Side-chain variation in a minibinder against a bacterial four helix bundle protein

The target was a four helix bundle protein from bacteria.

Target sequence: MTKEELKNRTKQFALDVFKFLMTLEKTKANDVVSFQLFKSSSSVAANYRAVCRGKSDADFLNKLKIVDEEADESLFWLEFIKGLEVPCDKTVLDSLIKEANELVSIFSAAIKTIKEKNNSKK

Starting binder sequence: SNNPYAGLTEEERDAYLDYLFDRLIPYAMAFMEARGDDGVSDAEIQAILDKINELSAEFELVLA

All structures and outcomes described here were predicted by computation, and none was measured experimentally.

1. The first mutant carried D18L in helix 1 of the binder, where the aspartate formed salt bridges with target K7 and K11 and lay against R49. Predicted binding was far weaker than for the starting design, which remained the current lead. The mutant could not be placed on the target with confidence. Leucine presumably left this cluster of positive charges without a close acidic partner.

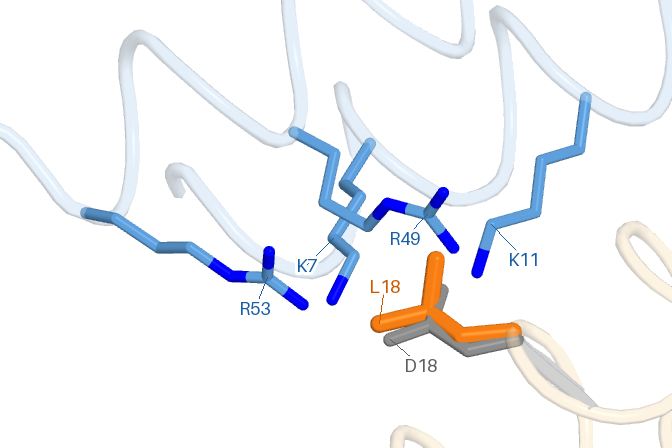
D18L overlaid on the earlier design's pose, with the old side chain in gray, the new one in orange and target K7, K11, R49 and R53 in blue. Here and below, any dashes link polar atoms that lie close in one sampled model; the discussion ignores those that don't recur across predictions.

2. In helix 2, E60N replaced a glutamate that paired with target K19. The mutation left predicted binding about the same. Asparagine only grazed target Q12 and K19, suggesting that the salt bridge had contributed little, as is common for charge pairs open to water.

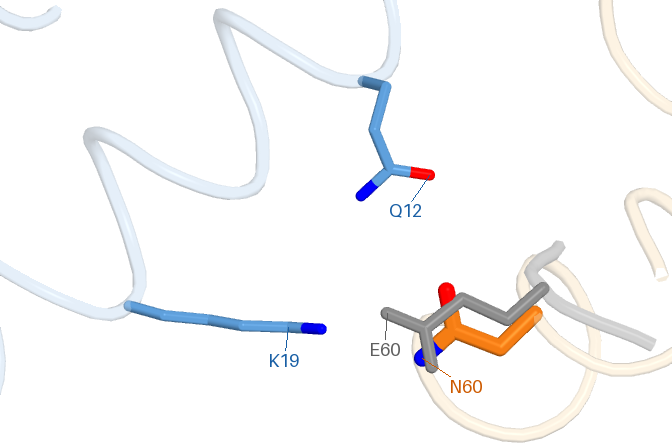
E60N with target Q12 and K19.

3. E10K reversed the charge of a helix 1 residue in marginal contact with target E4. Predicted binding hardly changed. Although lysine could in principle pair with that glutamate, it made no lasting contact with the target, so the position was probably too peripheral to matter.

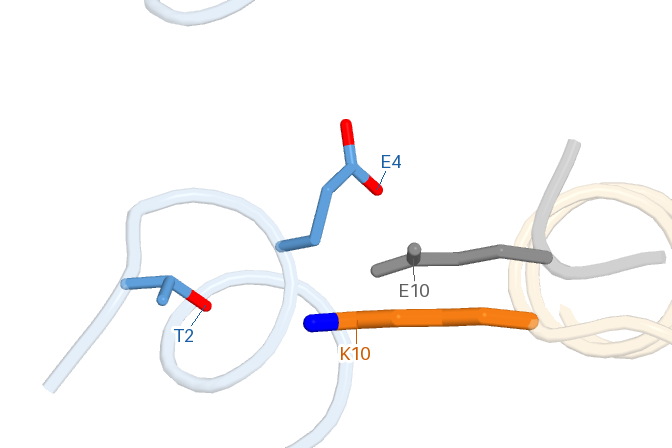
E10K with target T2 and E4.

4. G36L added a side chain late in helix 1, where glycine had only brushed target K26 and D31. Predicted binding was stronger, and the mutant became the current lead. Leucine rested against target D31, V32 and F35, while binder M32 gained contacts with target F35 and F38. Covering this largely nonpolar patch apparently outweighed the loss of hydrogen bonds from binder R35 to target S34 and the L21 backbone.

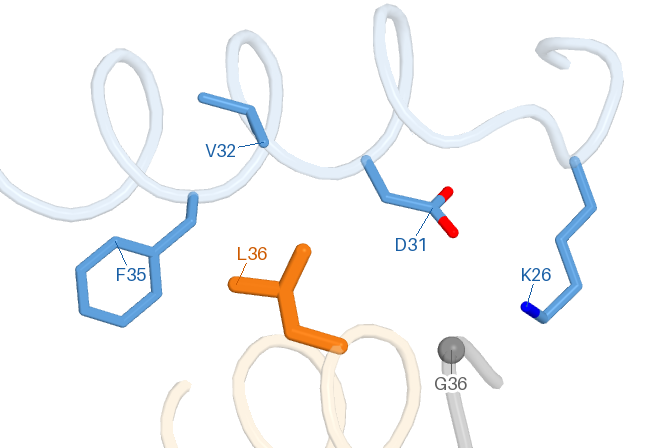
G36L with target K26, D31, V32 and F35.

5. A28M lengthened a helix 1 residue that sat against target F18 and F38. This gave stronger predicted binding and was carried forward. Methionine kept both aromatic partners and reached target L15, with which binder L24 lost contact. The flexible, nonpolar chain probably filled the space between these target residues better than a methyl group could.

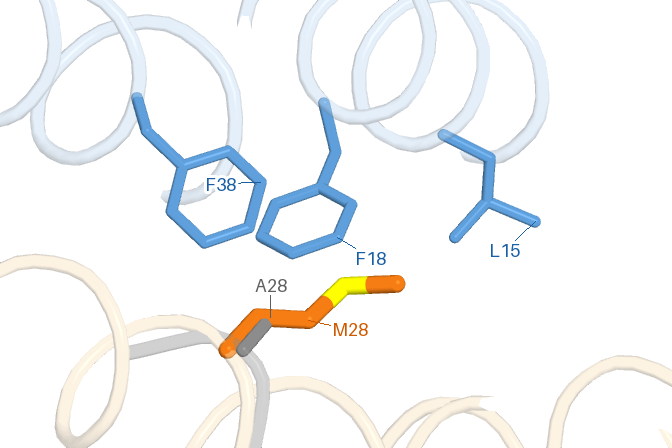
A28M with target L15, F18 and F38.

6. D18P replaced the aspartate that, in the current lead, formed salt bridges with target K7, K11 and R49 and a backbone hydrogen bond to R49. Binding was predicted to be far weaker. Proline scarcely reached target K11 and R49. As with leucine, the missing charge was a likely cause, and proline, which lacks a backbone amide hydrogen, may also have disturbed helix 1.

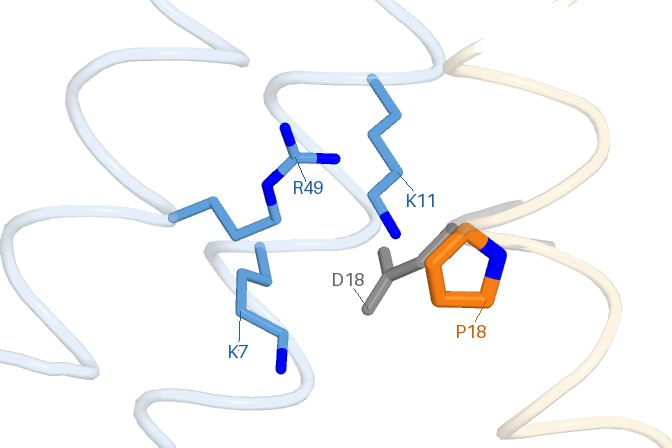
D18P with target K7, K11 and R49.

7. M29Y put an aromatic ring in place of a helix 1 methionine touching target F35, F38 and K39. No appreciable change in predicted binding followed, and methionine was retained. Tyrosine met the same partners, although binder I25 lost its contacts with target F38 and S42, and binder D18 its salt bridge to target R49. Either large side chain seemed able to cover this surface.

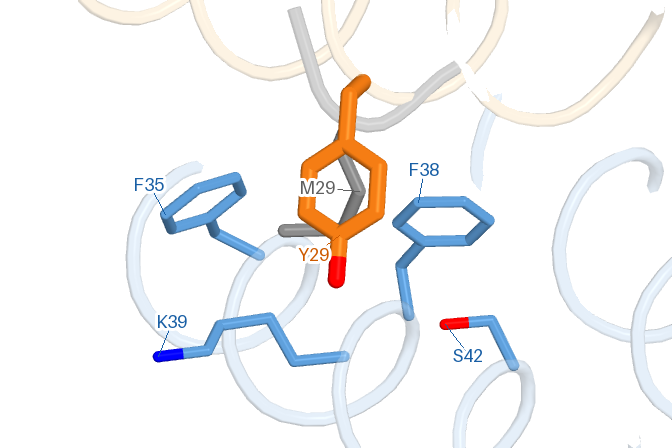
M29Y with target F35, F38, K39 and S42.

8. M32F altered the helix 1 residue nestled among target F18, L21, S34, F35 and F38. The mutant roughly matched the current lead in predicted binding and was not adopted. Phenylalanine touched the same residues, which suggested that this hydrophobic site accepted a ring as readily as a flexible chain.

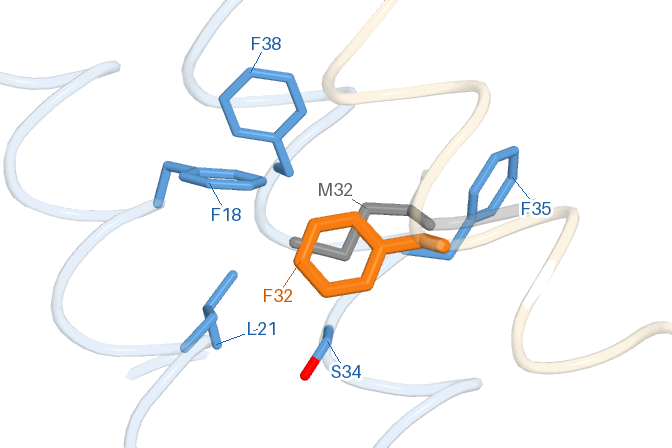
M32F with target F18, L21, S34, F35 and F38.

9. D14E extended a helix 1 aspartate lying against the similarly charged target E4. Predicted binding was essentially unchanged. Glutamate added a hydrogen bond to target N8 but stayed beside E4, so any repulsion probably persisted.

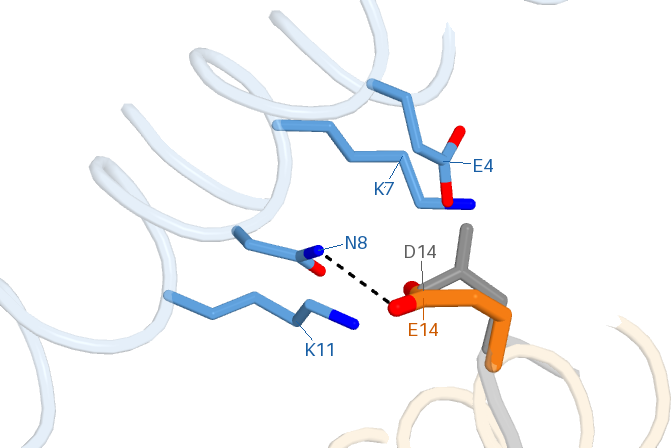
D14E with target E4, K7, N8 and K11.

10. R35M, L36F and E60S were introduced together. Binder R35 had touched target K26 and formed a salt bridge with D31, binder L36 had covered target D31, V32 and F35, and binder E60 had paired with target K19. The combination made predicted binding far weaker, and no reliable complex emerged. Loss of the arginine's charge or crowding by phenylalanine seemed likelier causes than E60S, given the tolerance of E60N, but the effects could not be separated.

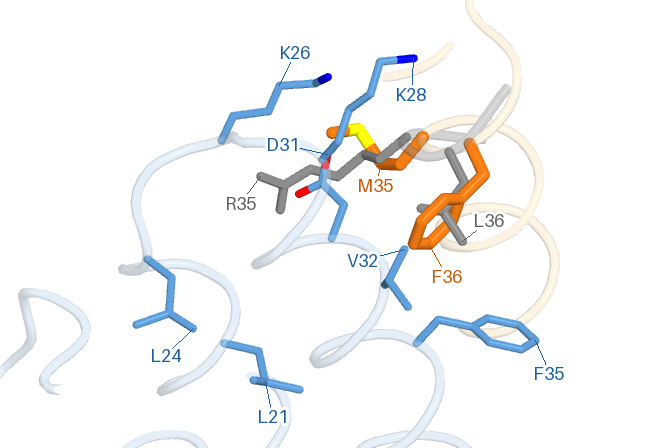
R35M and L36F overlaid on the earlier design's pose, with target L21, L24, K26, K28, D31, V32 and F35.

11. Near the end of helix 2, L63N replaced a leucine in slight contact with target Q12. Stronger predicted binding made this mutant the current lead. Asparagine formed a hydrogen bond with that glutamine, and its amide probably suited the polar neighbour better than a hydrocarbon side chain had.

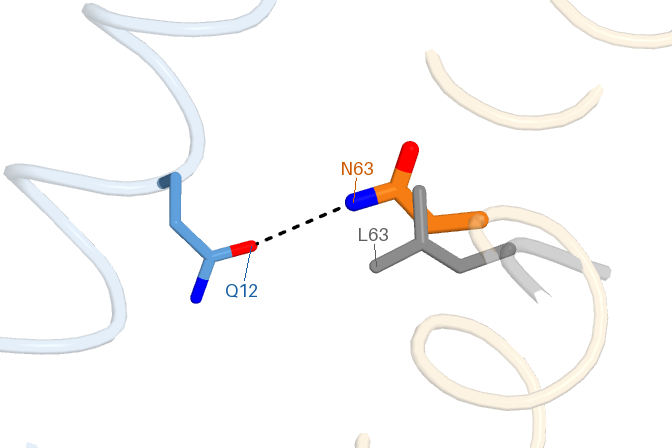
L63N with target Q12.

12. This mutant combined L17V, M32R and L49V. Binder L17 had skimmed target N8 and K11, binder M32 had contacted target F18, L21, S34, F35 and F38, and binder L49 had rested on target M22. Predicted binding became much weaker. Both valines preserved the leucines' contacts, whereas arginine kept only target F35 and F38. A charge in a hydrophobic site was the most plausible cause, though M32R was not tested alone.

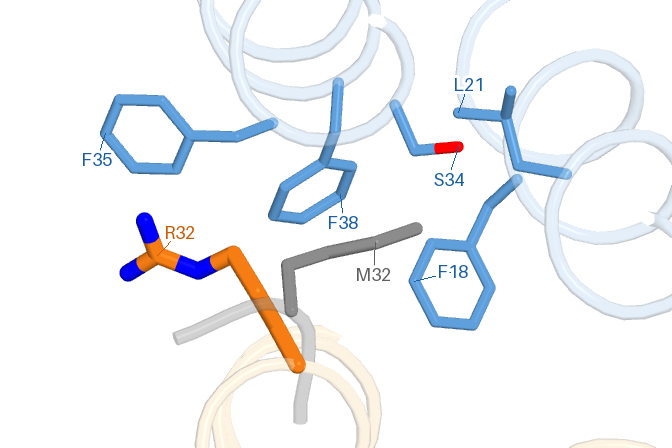
M32R with target F18, L21, S34, F35 and F38.

13. R35W removed the helix 1 arginine that formed a salt bridge with target D31 and, despite their like charges, lay against target K26 and hydrogen-bonded to it through the backbone. The result was far weaker predicted binding. With no dependable placement of the mutant, its contacts could not be read. A bulky, neutral ring cannot pair with an aspartate as arginine does, and may also have fitted this polar site poorly.

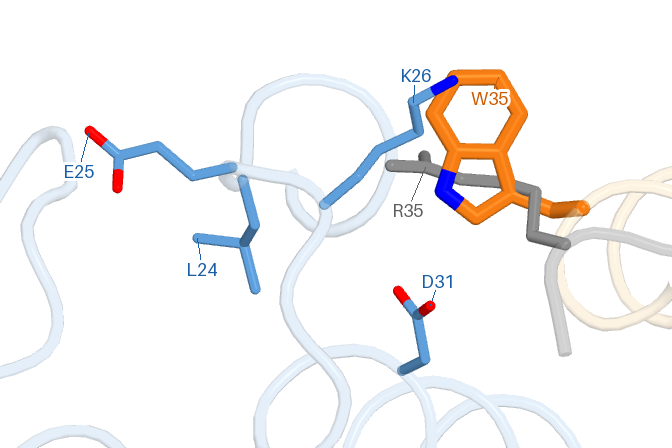
R35W overlaid on the earlier design's pose, with target L24, E25, K26 and D31.

14. I25V, M32W and F59Y were made together. Binder I25 had touched target F38 and S42, binder M32 had occupied the site lined by target F18, L21, S34, F35 and F38, and binder F59 had lain on target L15. Predicted binding was stronger, and all three mutations entered the current lead. Each new residue kept the old partners, and tryptophan also reached target M22. Elsewhere, binder D42 gained a salt bridge to target K26, while binder R35 lost its backbone hydrogen bond to that lysine. Fuller hydrophobic packing may have helped, but no single mutation could be credited.

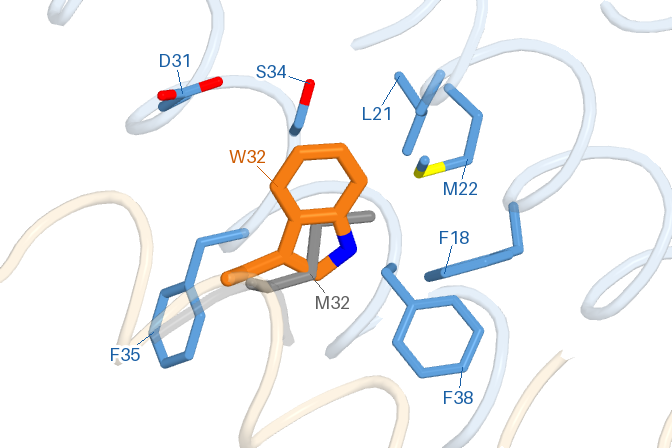
M32W with target F18, L21, M22, D31, S34, F35 and F38.

15. W32F reduced the ring system that spanned target F18, L21, M22, S34, F35 and F38. Predicted binding stayed about level, and the current lead kept tryptophan. Phenylalanine gave up target M22 and F38 at no evident cost, so tryptophan's extra reach was unlikely by itself to explain the preceding gain.

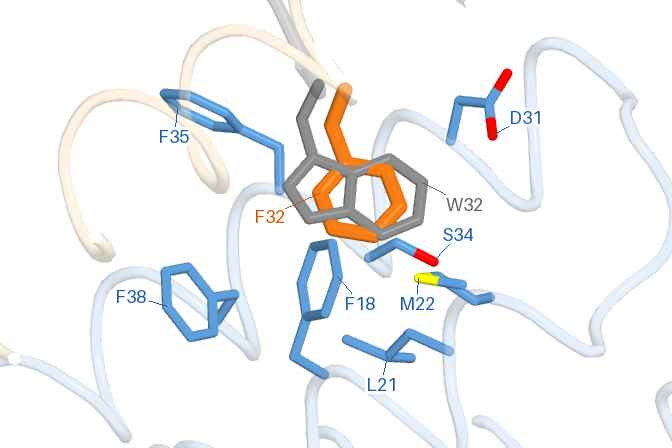
W32F with target F18, L21, M22, D31, S34, F35 and F38.

16. D14L neutralized an aspartate that now paired with target K7 while remaining near target E4. There was little difference in predicted binding. Leucine made only glancing contact with target E4, N8 and K11. The lost attraction and relieved repulsion may have cancelled, or both may have been small.

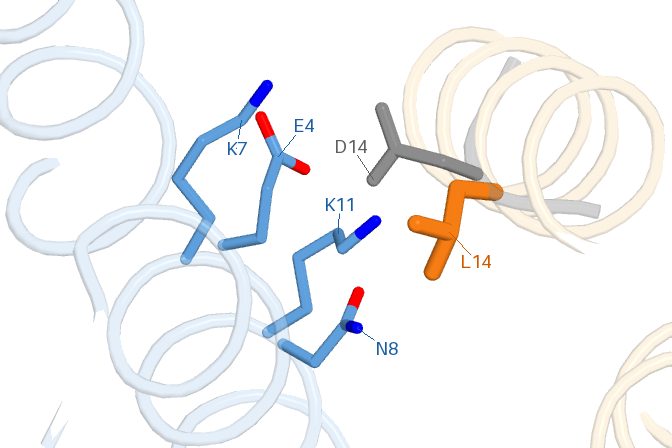
D14L with target E4, K7, N8 and K11.

17. In the loop between the binder's helices, D38P replaced an aspartate paired with target K28. Binding was predicted to be much as before. Proline had no persistent target contact, implying that the salt bridge was dispensable. The loop probably accommodated its rigid ring more easily than a helix would.

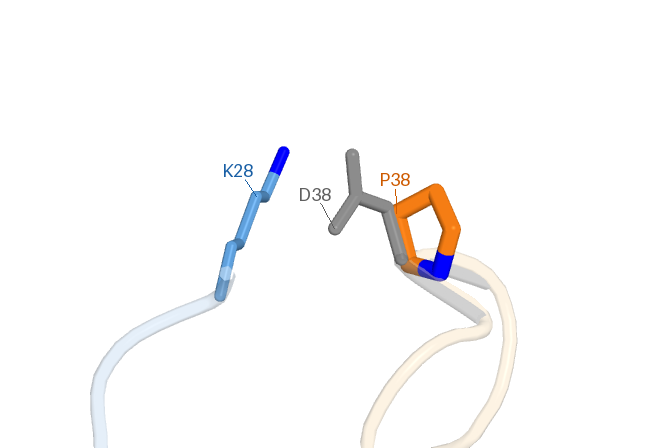
D38P with target K28.

18. D18E lengthened the acidic residue that bridged target K7, K11 and R49. Predicted binding remained comparable, and aspartate was retained. Glutamate kept the salt bridges to target K11 and R49, although neither it nor binder D14 now paired with target K7. Set beside the leucine and proline mutants, this suggested that negative charge mattered more here than exact length.

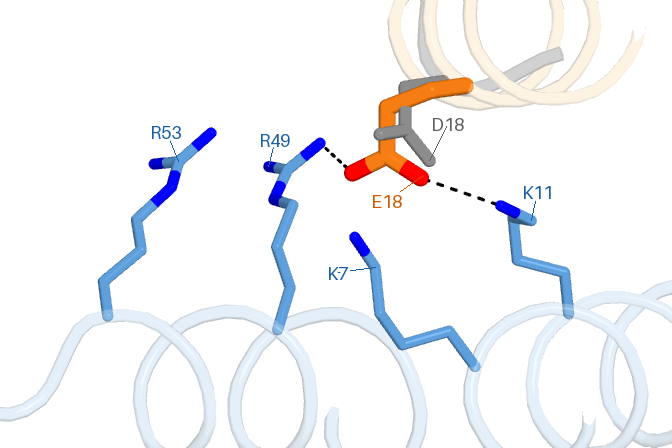
D18E with target K7, K11, R49 and R53.

19. D14R reversed the charge of the aspartate that lay near target E4 and paired with target K7. The mutation had no clear effect on predicted binding. Arginine leaned on target E4 and formed a salt bridge with it, apparently trading one modest charge pair for another.

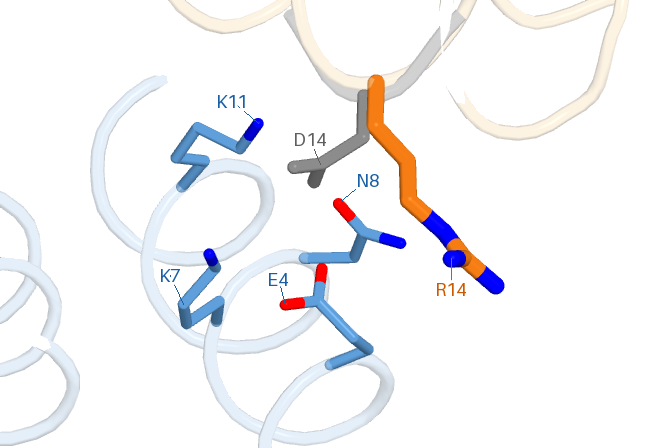
D14R with target E4, K7, N8 and K11.

The best design overall was mutant 14, which carried I25V, A28M, M32W, G36L, F59Y and L63N. Its predicted binding was far stronger than that of the starting design, and its interface was modelled with confidence.

Final binder sequence: SNNPYAGLTEEERDAYLDYLFDRLVPYMMAFWEARLDDGVSDAEIQAILDKINELSAEYELVNA

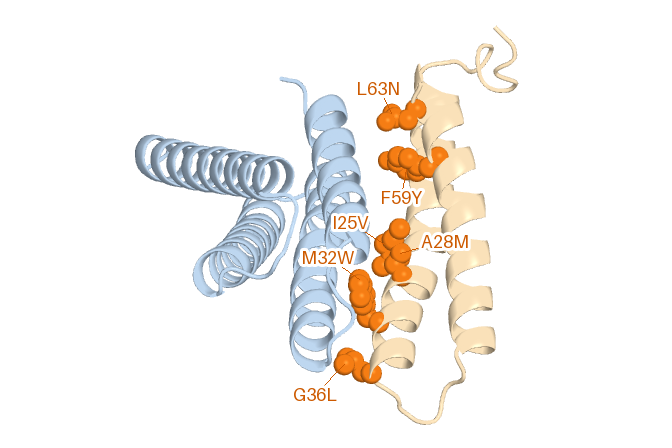
The final complex, with the target in pale blue, the binder in pale orange and the side chains that differ from the start as orange spheres.

The predictions favored a broad nonpolar face on binder helix 1, laid over target L15, F18, L21, M22, V32, F35 and F38. On the binder, this meant methionine over alanine at 28, leucine over glycine at 36, and a large hydrophobic residue at 32, while methionine and tyrosine served about equally at 29. Binder F21, V25 and F31 extended this face, joined by L49, I52 and Y59 from helix 2, although none was varied alone.

Around that face, the predictions favored an acidic residue at binder position 18 facing target K11 and R49, arginine at 35 facing target D31, and asparagine over leucine at 63 beside target Q12. Charges at binder positions 10, 14, 38 and 60 could be changed with little effect, so a modelled salt bridge did not itself mark a position as important. The changes to avoid were removing the acid at 18, whether for leucine or for a helix-breaking proline, exchanging R35 for a hydrophobic residue and, on the evidence of one combined mutant, placing a charge at 32.